# Editing a nanobody against a DeoR family transcriptional regulator

The target was a DeoR family transcriptional regulator from Bacillota: MADRPIGIIVSEPKPLPGQGSRASGNFSTVWFGGAHQMVVEVTVDGKIDDSIVFKIAEDKSGGDPVRADNVRNNTQLSYIESNSLYIIVKQCPPNKNFKVTINPYVG

The starting nanobody, numbered sequentially along its chain: EVQVVESGGGLVQPGGSLRLSCAASGFSSSATLVQVGWYRQAPGNQHERVAIILLSGITFYPDSVKGRFTISRDNAKNTGYLQMNSLKSEDTAVYYCATNWYLSDREAETYWGQGTQVTVSS

Folding the sequences together gives this model.
Amino acid sequence: MADRPIGIIVSEPKPLPGQGSRASGNFSTVWFGGAHQMVVEVTVDGKIDDSIVFKIAEDKSGGDPVRADNVRNNTQLSYIESNSLYIIVKQCPPNKNFKVTINPYVG
Amino acid sequence: EVQVVESGGGLVQPGGSLRLSCAASGFSSSATLVQVGWYRQAPGNQHERVAIILLSGITFYPDSVKGRFTISRDNAKNTGYLQMNSLKSEDTAVYYCATNWYLSDREAETYWGQGTQVTVSS
């Protein structure tokens, strides 16, 4: 099976500053199977965008830990294993929808 | 009708080179080719990933081919390439291209080619 990336759609993100609101549904990384890294790509209308910045948080009862901060296009992360991650936008041009692609790497 | 077609395989002597192509066609103009991967399978073995290239151009290789194989892509043509240099007998396998696409806003879908044989033999 090919290493399948995960796509997360972010629509109508909240404007900055200081409103760290949830910007995506929950997504899972559990089936990355043996992955050591996750590489993030960010696109607007299918084209790479370097200006958008976000957090990845985990949806848990009792408080949502931030699992990665200052994430942007080409951010390379250690593998985060979770069934319930979501995105909080930190910086985004107004009225822009975007897609976050998380690419597992097993190497 | 969507298609993914590999080409460029063949018989080559040890130390030789081959360039494989992976041409994707029939996908909607709104579809995005987000990842190209090359995989190989020798008889009796599981598939081995030998190269991946991301939309941004970032690449990954296992140690077995690092420094000898180079993956590239031409986004205007929805085509991936694998340049294989310094080929060894252990590189003998059927090589498969996998393409991951966003056809809509949903999860990426994988389309495989049919495979192309690479044989390294003196």

Every structure and binding effect described here was predicted by computation, not measured.

1. The first mutant changed S to N at position 56, I to N at 58, F to Y at 60 and E to R at 107. It was predicted to bind far less tightly than the starting design. The binder's S56 had hydrogen-bonded to target E41 and N74, while its I58 and F60 lay against target N74, V39 and Y105. The mutant could not be placed reliably, and no single edit could be blamed.

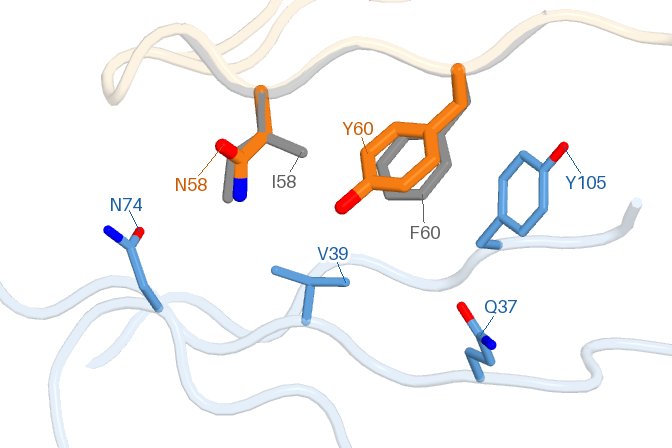
F to Y at position 60 and I to N at 58, overlaid on the earlier pose near target V39, N74 and Y105 (old side chains gray, new orange, target blue). Only one of the repeated predictions is pictured each time, with dashes for its possible hydrogen bonds; the text goes by what most predictions agree on, which may be fewer bonds.

2. Changing only F to Y at position 60 gave, by the model's reckoning, a weaker binder than the start. This CDR2 ring had rested on target V39 and Y105. The new arrangement was uncertain, but a polar hydroxyl may suit that hydrophobic patch poorly.

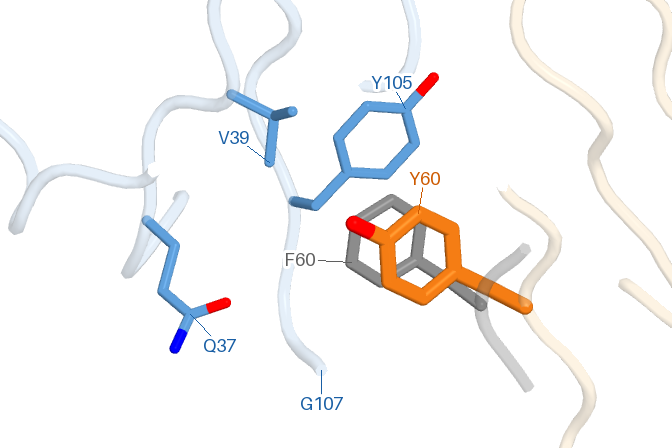
F to Y at position 60, near target V39 and Y105.

3. Changing L to K at position 54, S to R at 56, N to Y at 100 and D to A at 105 hurt predicted binding. The binder's L54 and S56 had both met target E41. Positive charges beside a glutamate might seem attractive, but these long side chains may have disrupted a close fit.

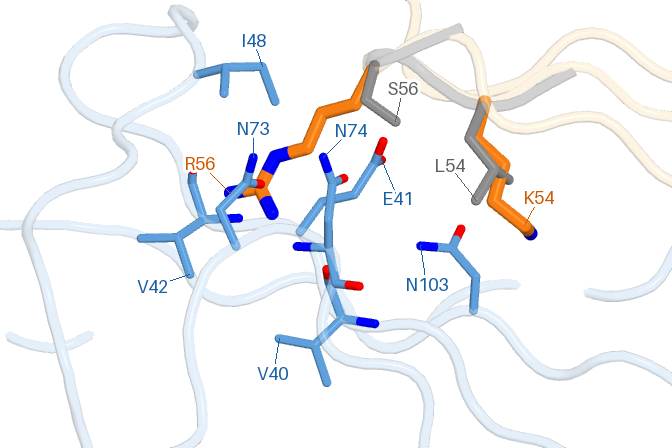
L to K at position 54 and S to R at 56, overlaid near target E41 and N74.

4. With Q to H at position 35, Y to H at 102, S to W at 104 and A to D at 108, computed binding was far worse than at the start. The binder's Q35, Y102 and S104 had supplied hydrogen bonds to target N103, G7, T101 and K99, all now put at risk together.

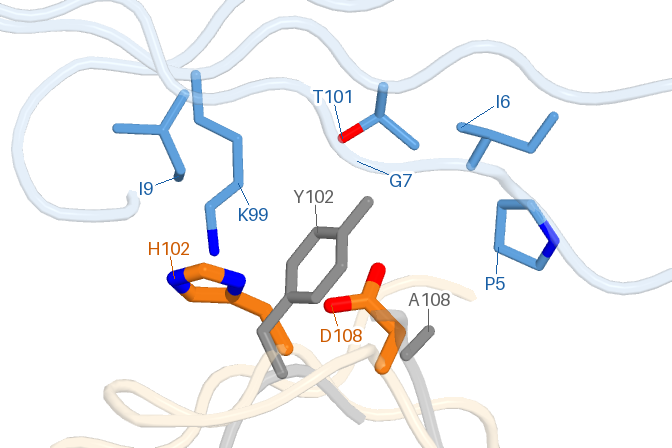
Y to H at position 102 and A to D at 108, overlaid near target P5, G7 and T101.

5. Editing T to Y at position 32, Q to Y at 35, L to K at 54 and D to Y at 105 greatly weakened modelled binding. The binder's Q35 and L54 had both touched target N103, so added bulk and charge may have crowded that spot.

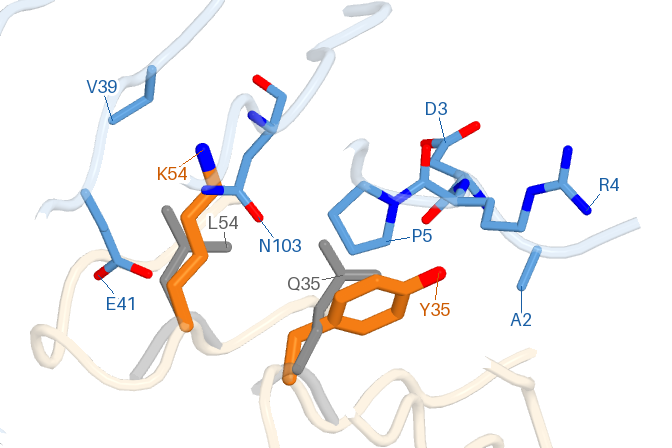
L to K at position 54 and Q to Y at 35, overlaid near target E41 and N103.

6. For F to L at position 60, Y to N at 61, D to E at 105 and T to G at 110, the predicted consequence was a large loss. The binder had held target Y105 through the F60 ring and the Y61 backbone. Leucine perhaps covered that patch less well, though it was not tested alone.

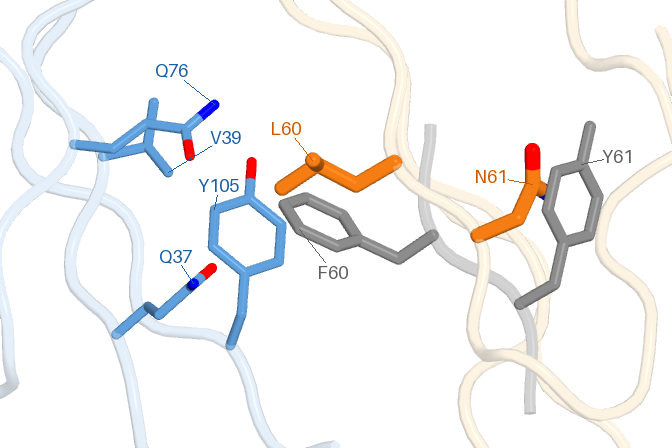
F to L at position 60 and Y to N at 61, near target V39 and Y105.

7. The mutant with Y to F at position 61 was predicted to bind about as tightly as the start, and was not kept. Its backbone hydrogen bond to target Y105 faded to a glancing contact, and binder I52 left target D3. Neither interaction seemed essential.

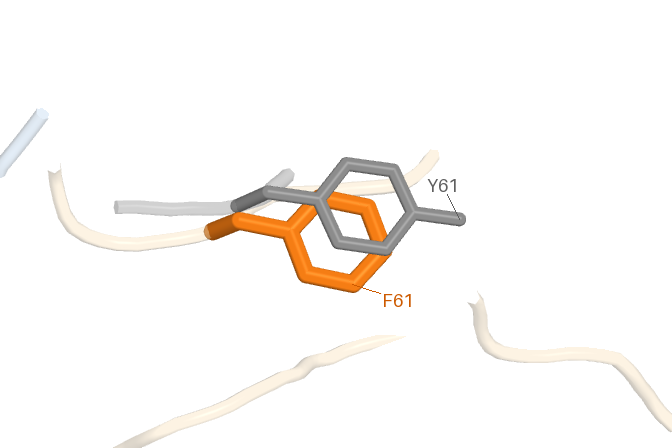
Y to F at position 61, with no target residue close enough to draw.

8. The model judged I to L at position 52, F to L at 60, S to R at 104 and R to Q at 106 to give a much weaker binder. The old contacts with target D3, V39, Y105 and K99 were at stake, but no dependable structure showed which suffered.

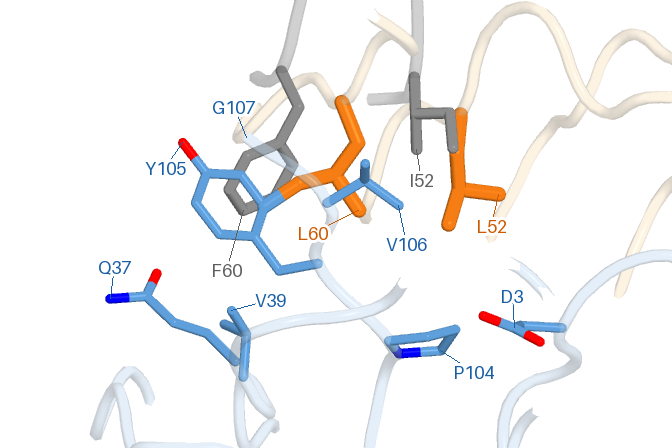
F to L at position 60 and I to L at 52, near target D3, V39 and Y105.

9. Changing Y to M at position 102 helped predicted binding greatly, making this the best design so far. This CDR3 residue gave up hydrogen bonds to target T101 and the G7 backbone but stayed against G7 and K99, while binder V34 gained contact with target T101. The site may prefer nonpolar bulk, since a buried hydroxyl's hydrogen bonds do not always repay the cost of shedding water.

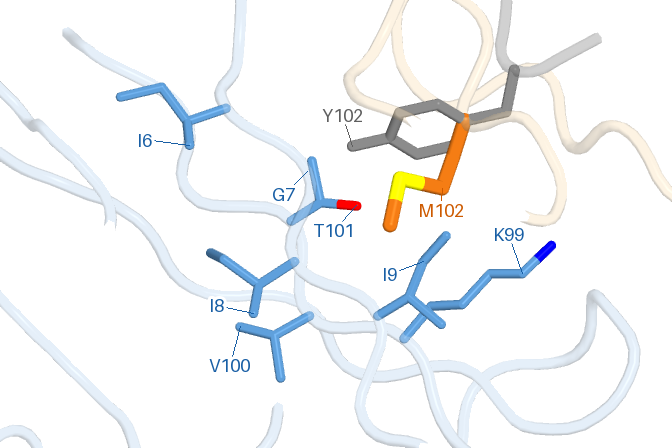
Y to M at position 102, near target G7, K99 and T101.

10. Compared with the new M102 design, a mutant adding L to Q at position 55, I to V at 58, N to L at 100 and S to A at 104 was predicted to be far worse. The binder's I58 and S104 had only grazed the target, so suspicion fell on its L55 and N100, which had touched target I48 and P5 respectively.

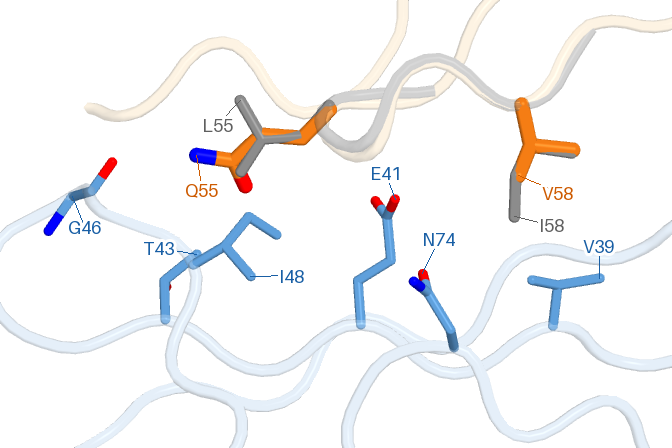
L to Q at position 55 and I to V at 58, overlaid near target E41, I48 and N74.

11. On its own, N to L at position 100 sharply weakened computed binding. The asparagine had sat against target P5. Leucine may not have fitted among the existing neighbors, but the contacts did not explain so large a loss.

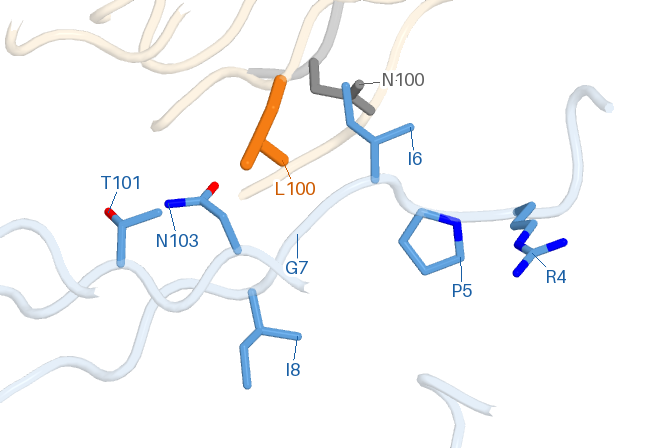
N to L at position 100, near target P5, T101 and N103.

12. The expected consequence of L to H at position 54 was a large loss of binding. Leucine had nestled among target V39, E41 and N103. A flat, more polar histidine probably matched that space less well.

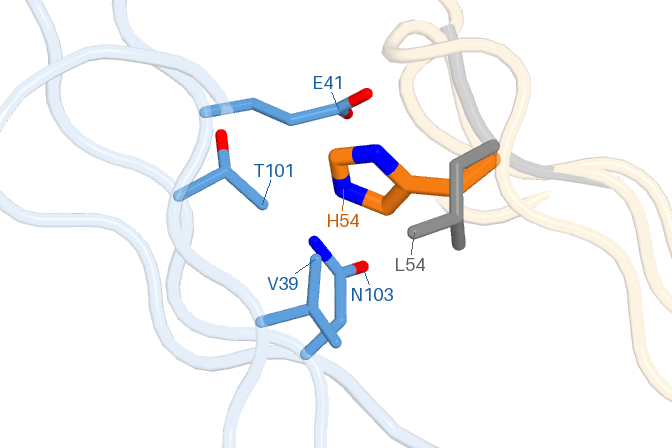
L to H at position 54, overlaid near target V39, E41 and N103.

13. With L to S at position 55, the modelled complex was far less tight than with the best design so far. Leucine had leaned on target I48 while its backbone bonded to target E41. Serine retains those backbone groups, so lost hydrophobic contact was the likelier cause.

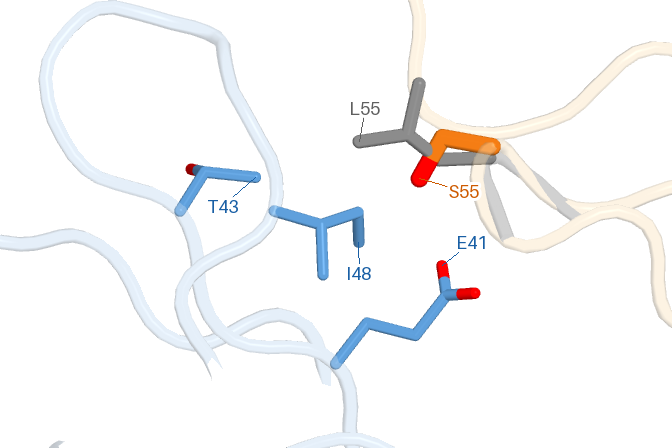
L to S at position 55, overlaid near target E41, T43 and I48.

14. By the model's reckoning, L to D at position 55, S to N at 56, F to R at 60 and T to V at 110 made a far weaker binder. Charges replaced the hydrophobic side chains facing target I48 and Y105, where burying them would probably be costly.

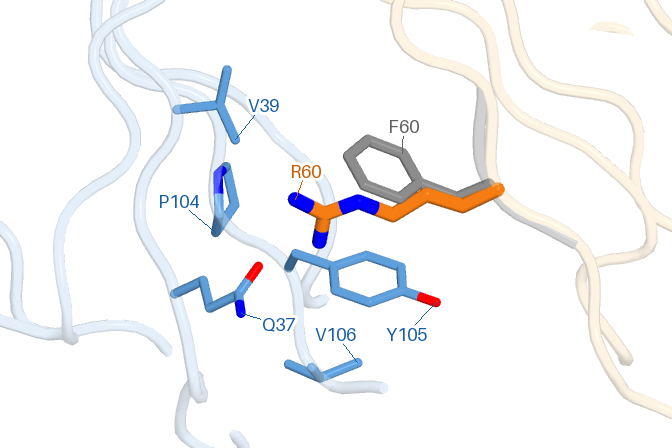
F to R at position 60, overlaid near target V39 and Y105.

15. Changing V to R at position 34 badly hurt predicted binding. This small CDR1 valine had lain against target T101, and there may have been no room for a long, charged arginine.

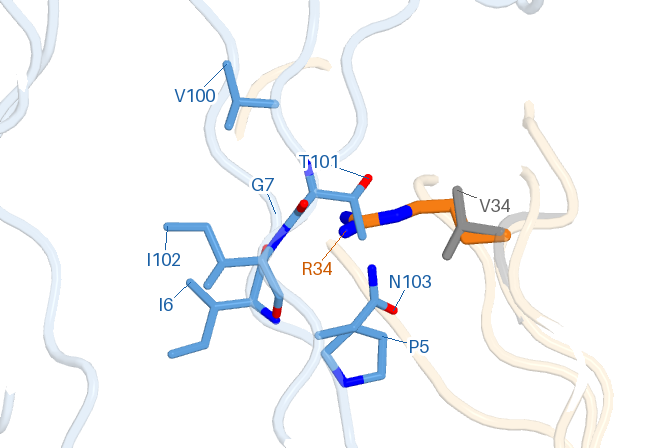
V to R at position 34, overlaid near target T101 and N103.

16. Combining V to S at position 34, Q to N at 35, N to L at 100 and M to F at 102 gave better predicted binding than the best design so far, and all four edits were carried forward. The binder shifted on the target. Its F102 kept methionine's contacts with target G7 and K99 and also reached I9 and T101. Binder position 100 moved from target P5 to T101, which binder S34 now only brushed. The shorter binder N35 still hydrogen-bonded to target N103, trading a bond to the target's D3 backbone for contact with P5. In the framework, R49 exchanged its salt bridge with target D3 for hydrogen bonds to the backbone of target D3 and P104. Since L100 had fared badly alone, smaller neighbors may have made room for it, but no edit could take individual credit.

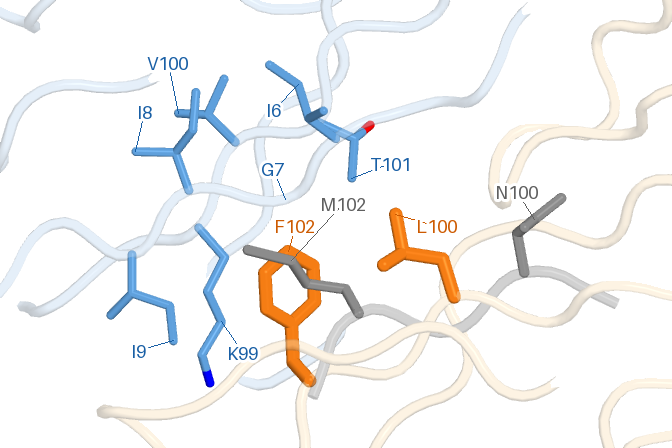
M to F at position 102 and N to L at 100, near target G7, I9, K99 and T101.

17. Editing L to F at positions 54 and 55, F to P at 60 and F to L at 102 greatly weakened modelled binding relative to that new design. It added bulk beside target E41 and removed the rings covering target Y105 and G7. Either could have contributed.

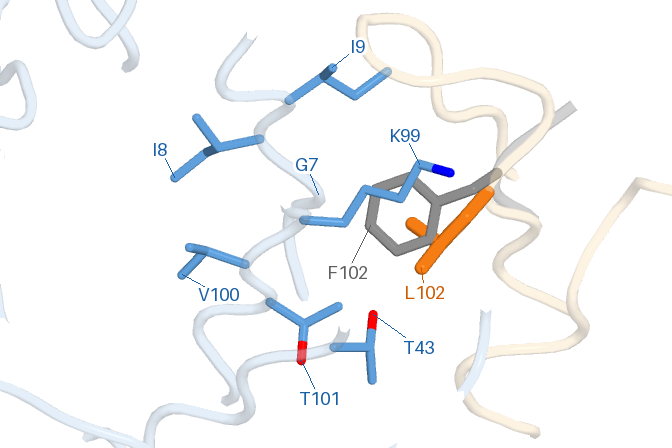
F to L at position 102, overlaid near target G7, I9, K99 and T101.

18. For S to H at position 56, S to D at 104, D to L at 105 and A to Q at 108, the computed result was a large loss. The binder's D105 had formed a salt bridge with target K99 and a hydrogen bond to N97, which a leucine side chain cannot do. Larger replacements for binder S56 and A108 may also have crowded target E41 and G7.

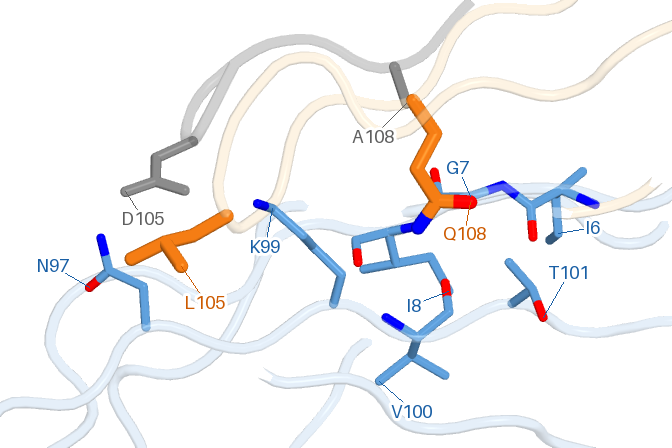
A to Q at position 108 and D to L at 105, overlaid near target G7, N97 and K99.

19. The mutant with L to P at position 55, F to Y at 60, F to A at 102 and D to E at 105 was predicted to bind far less tightly than the best design so far. Proline lacks the backbone NH that could bond to target E41, and alanine would cover little of the target's G7 patch. The mutant's placement was unreliable, so both explanations remained guesses.

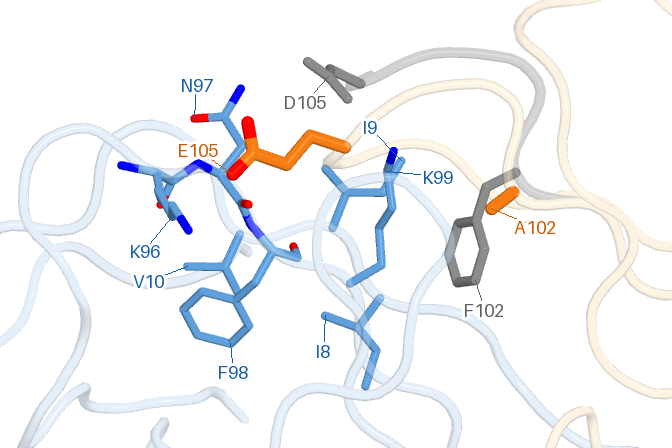
F to A at position 102 and D to E at 105, overlaid near target I9, N97 and K99.

The overall best was mutant 16, carrying S34, N35, L100 and F102, and it was predicted to bind far better than the start, with a confidently modelled interface: EVQVVESGGGLVQPGGSLRLSCAASGFSSSATLSNVGWYRQAPGNQHERVAIILLSGITFYPDSVKGRFTISRDNAKNTGYLQMNSLKSEDTAVYYCATLWFLSDREAETYWGQGTQVTVSS

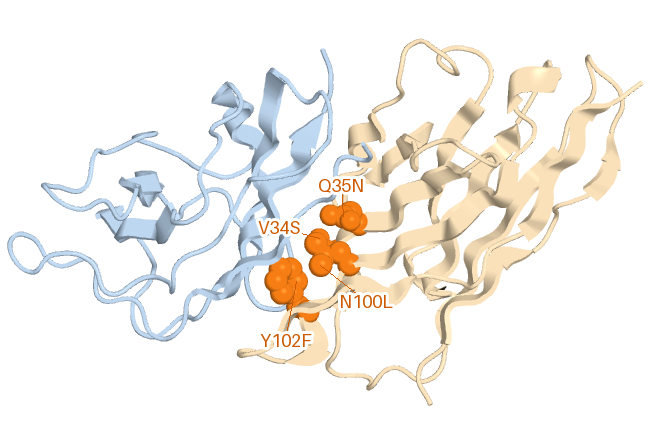
The whole final complex, target pale blue and binder pale orange, with side chains that differ from the start as orange spheres.

In CDR3, the predictions favored a large nonpolar side chain at binder position 102, over target G7 and K99. Methionine beat tyrosine there, and phenylalanine did well alongside binder S34, N35 and L100, a set best kept together. The best design also had an acidic D105 facing target K99 and a small A108 against target G7, though neither was tested alone.

In CDR2, they favored leucines at binder positions 54 and 55, around target E41, and phenylalanine at 60 against target V39 and Y105. Small polar side chains at binder 35 and 56 supplied hydrogen bonds to target N103 and E41, while 61 tolerated losing its hydroxyl. The predictions argued against more polar replacements at binder 54, 55 and 60, arginine at 34, and leucine at 100 without its accompanying edits.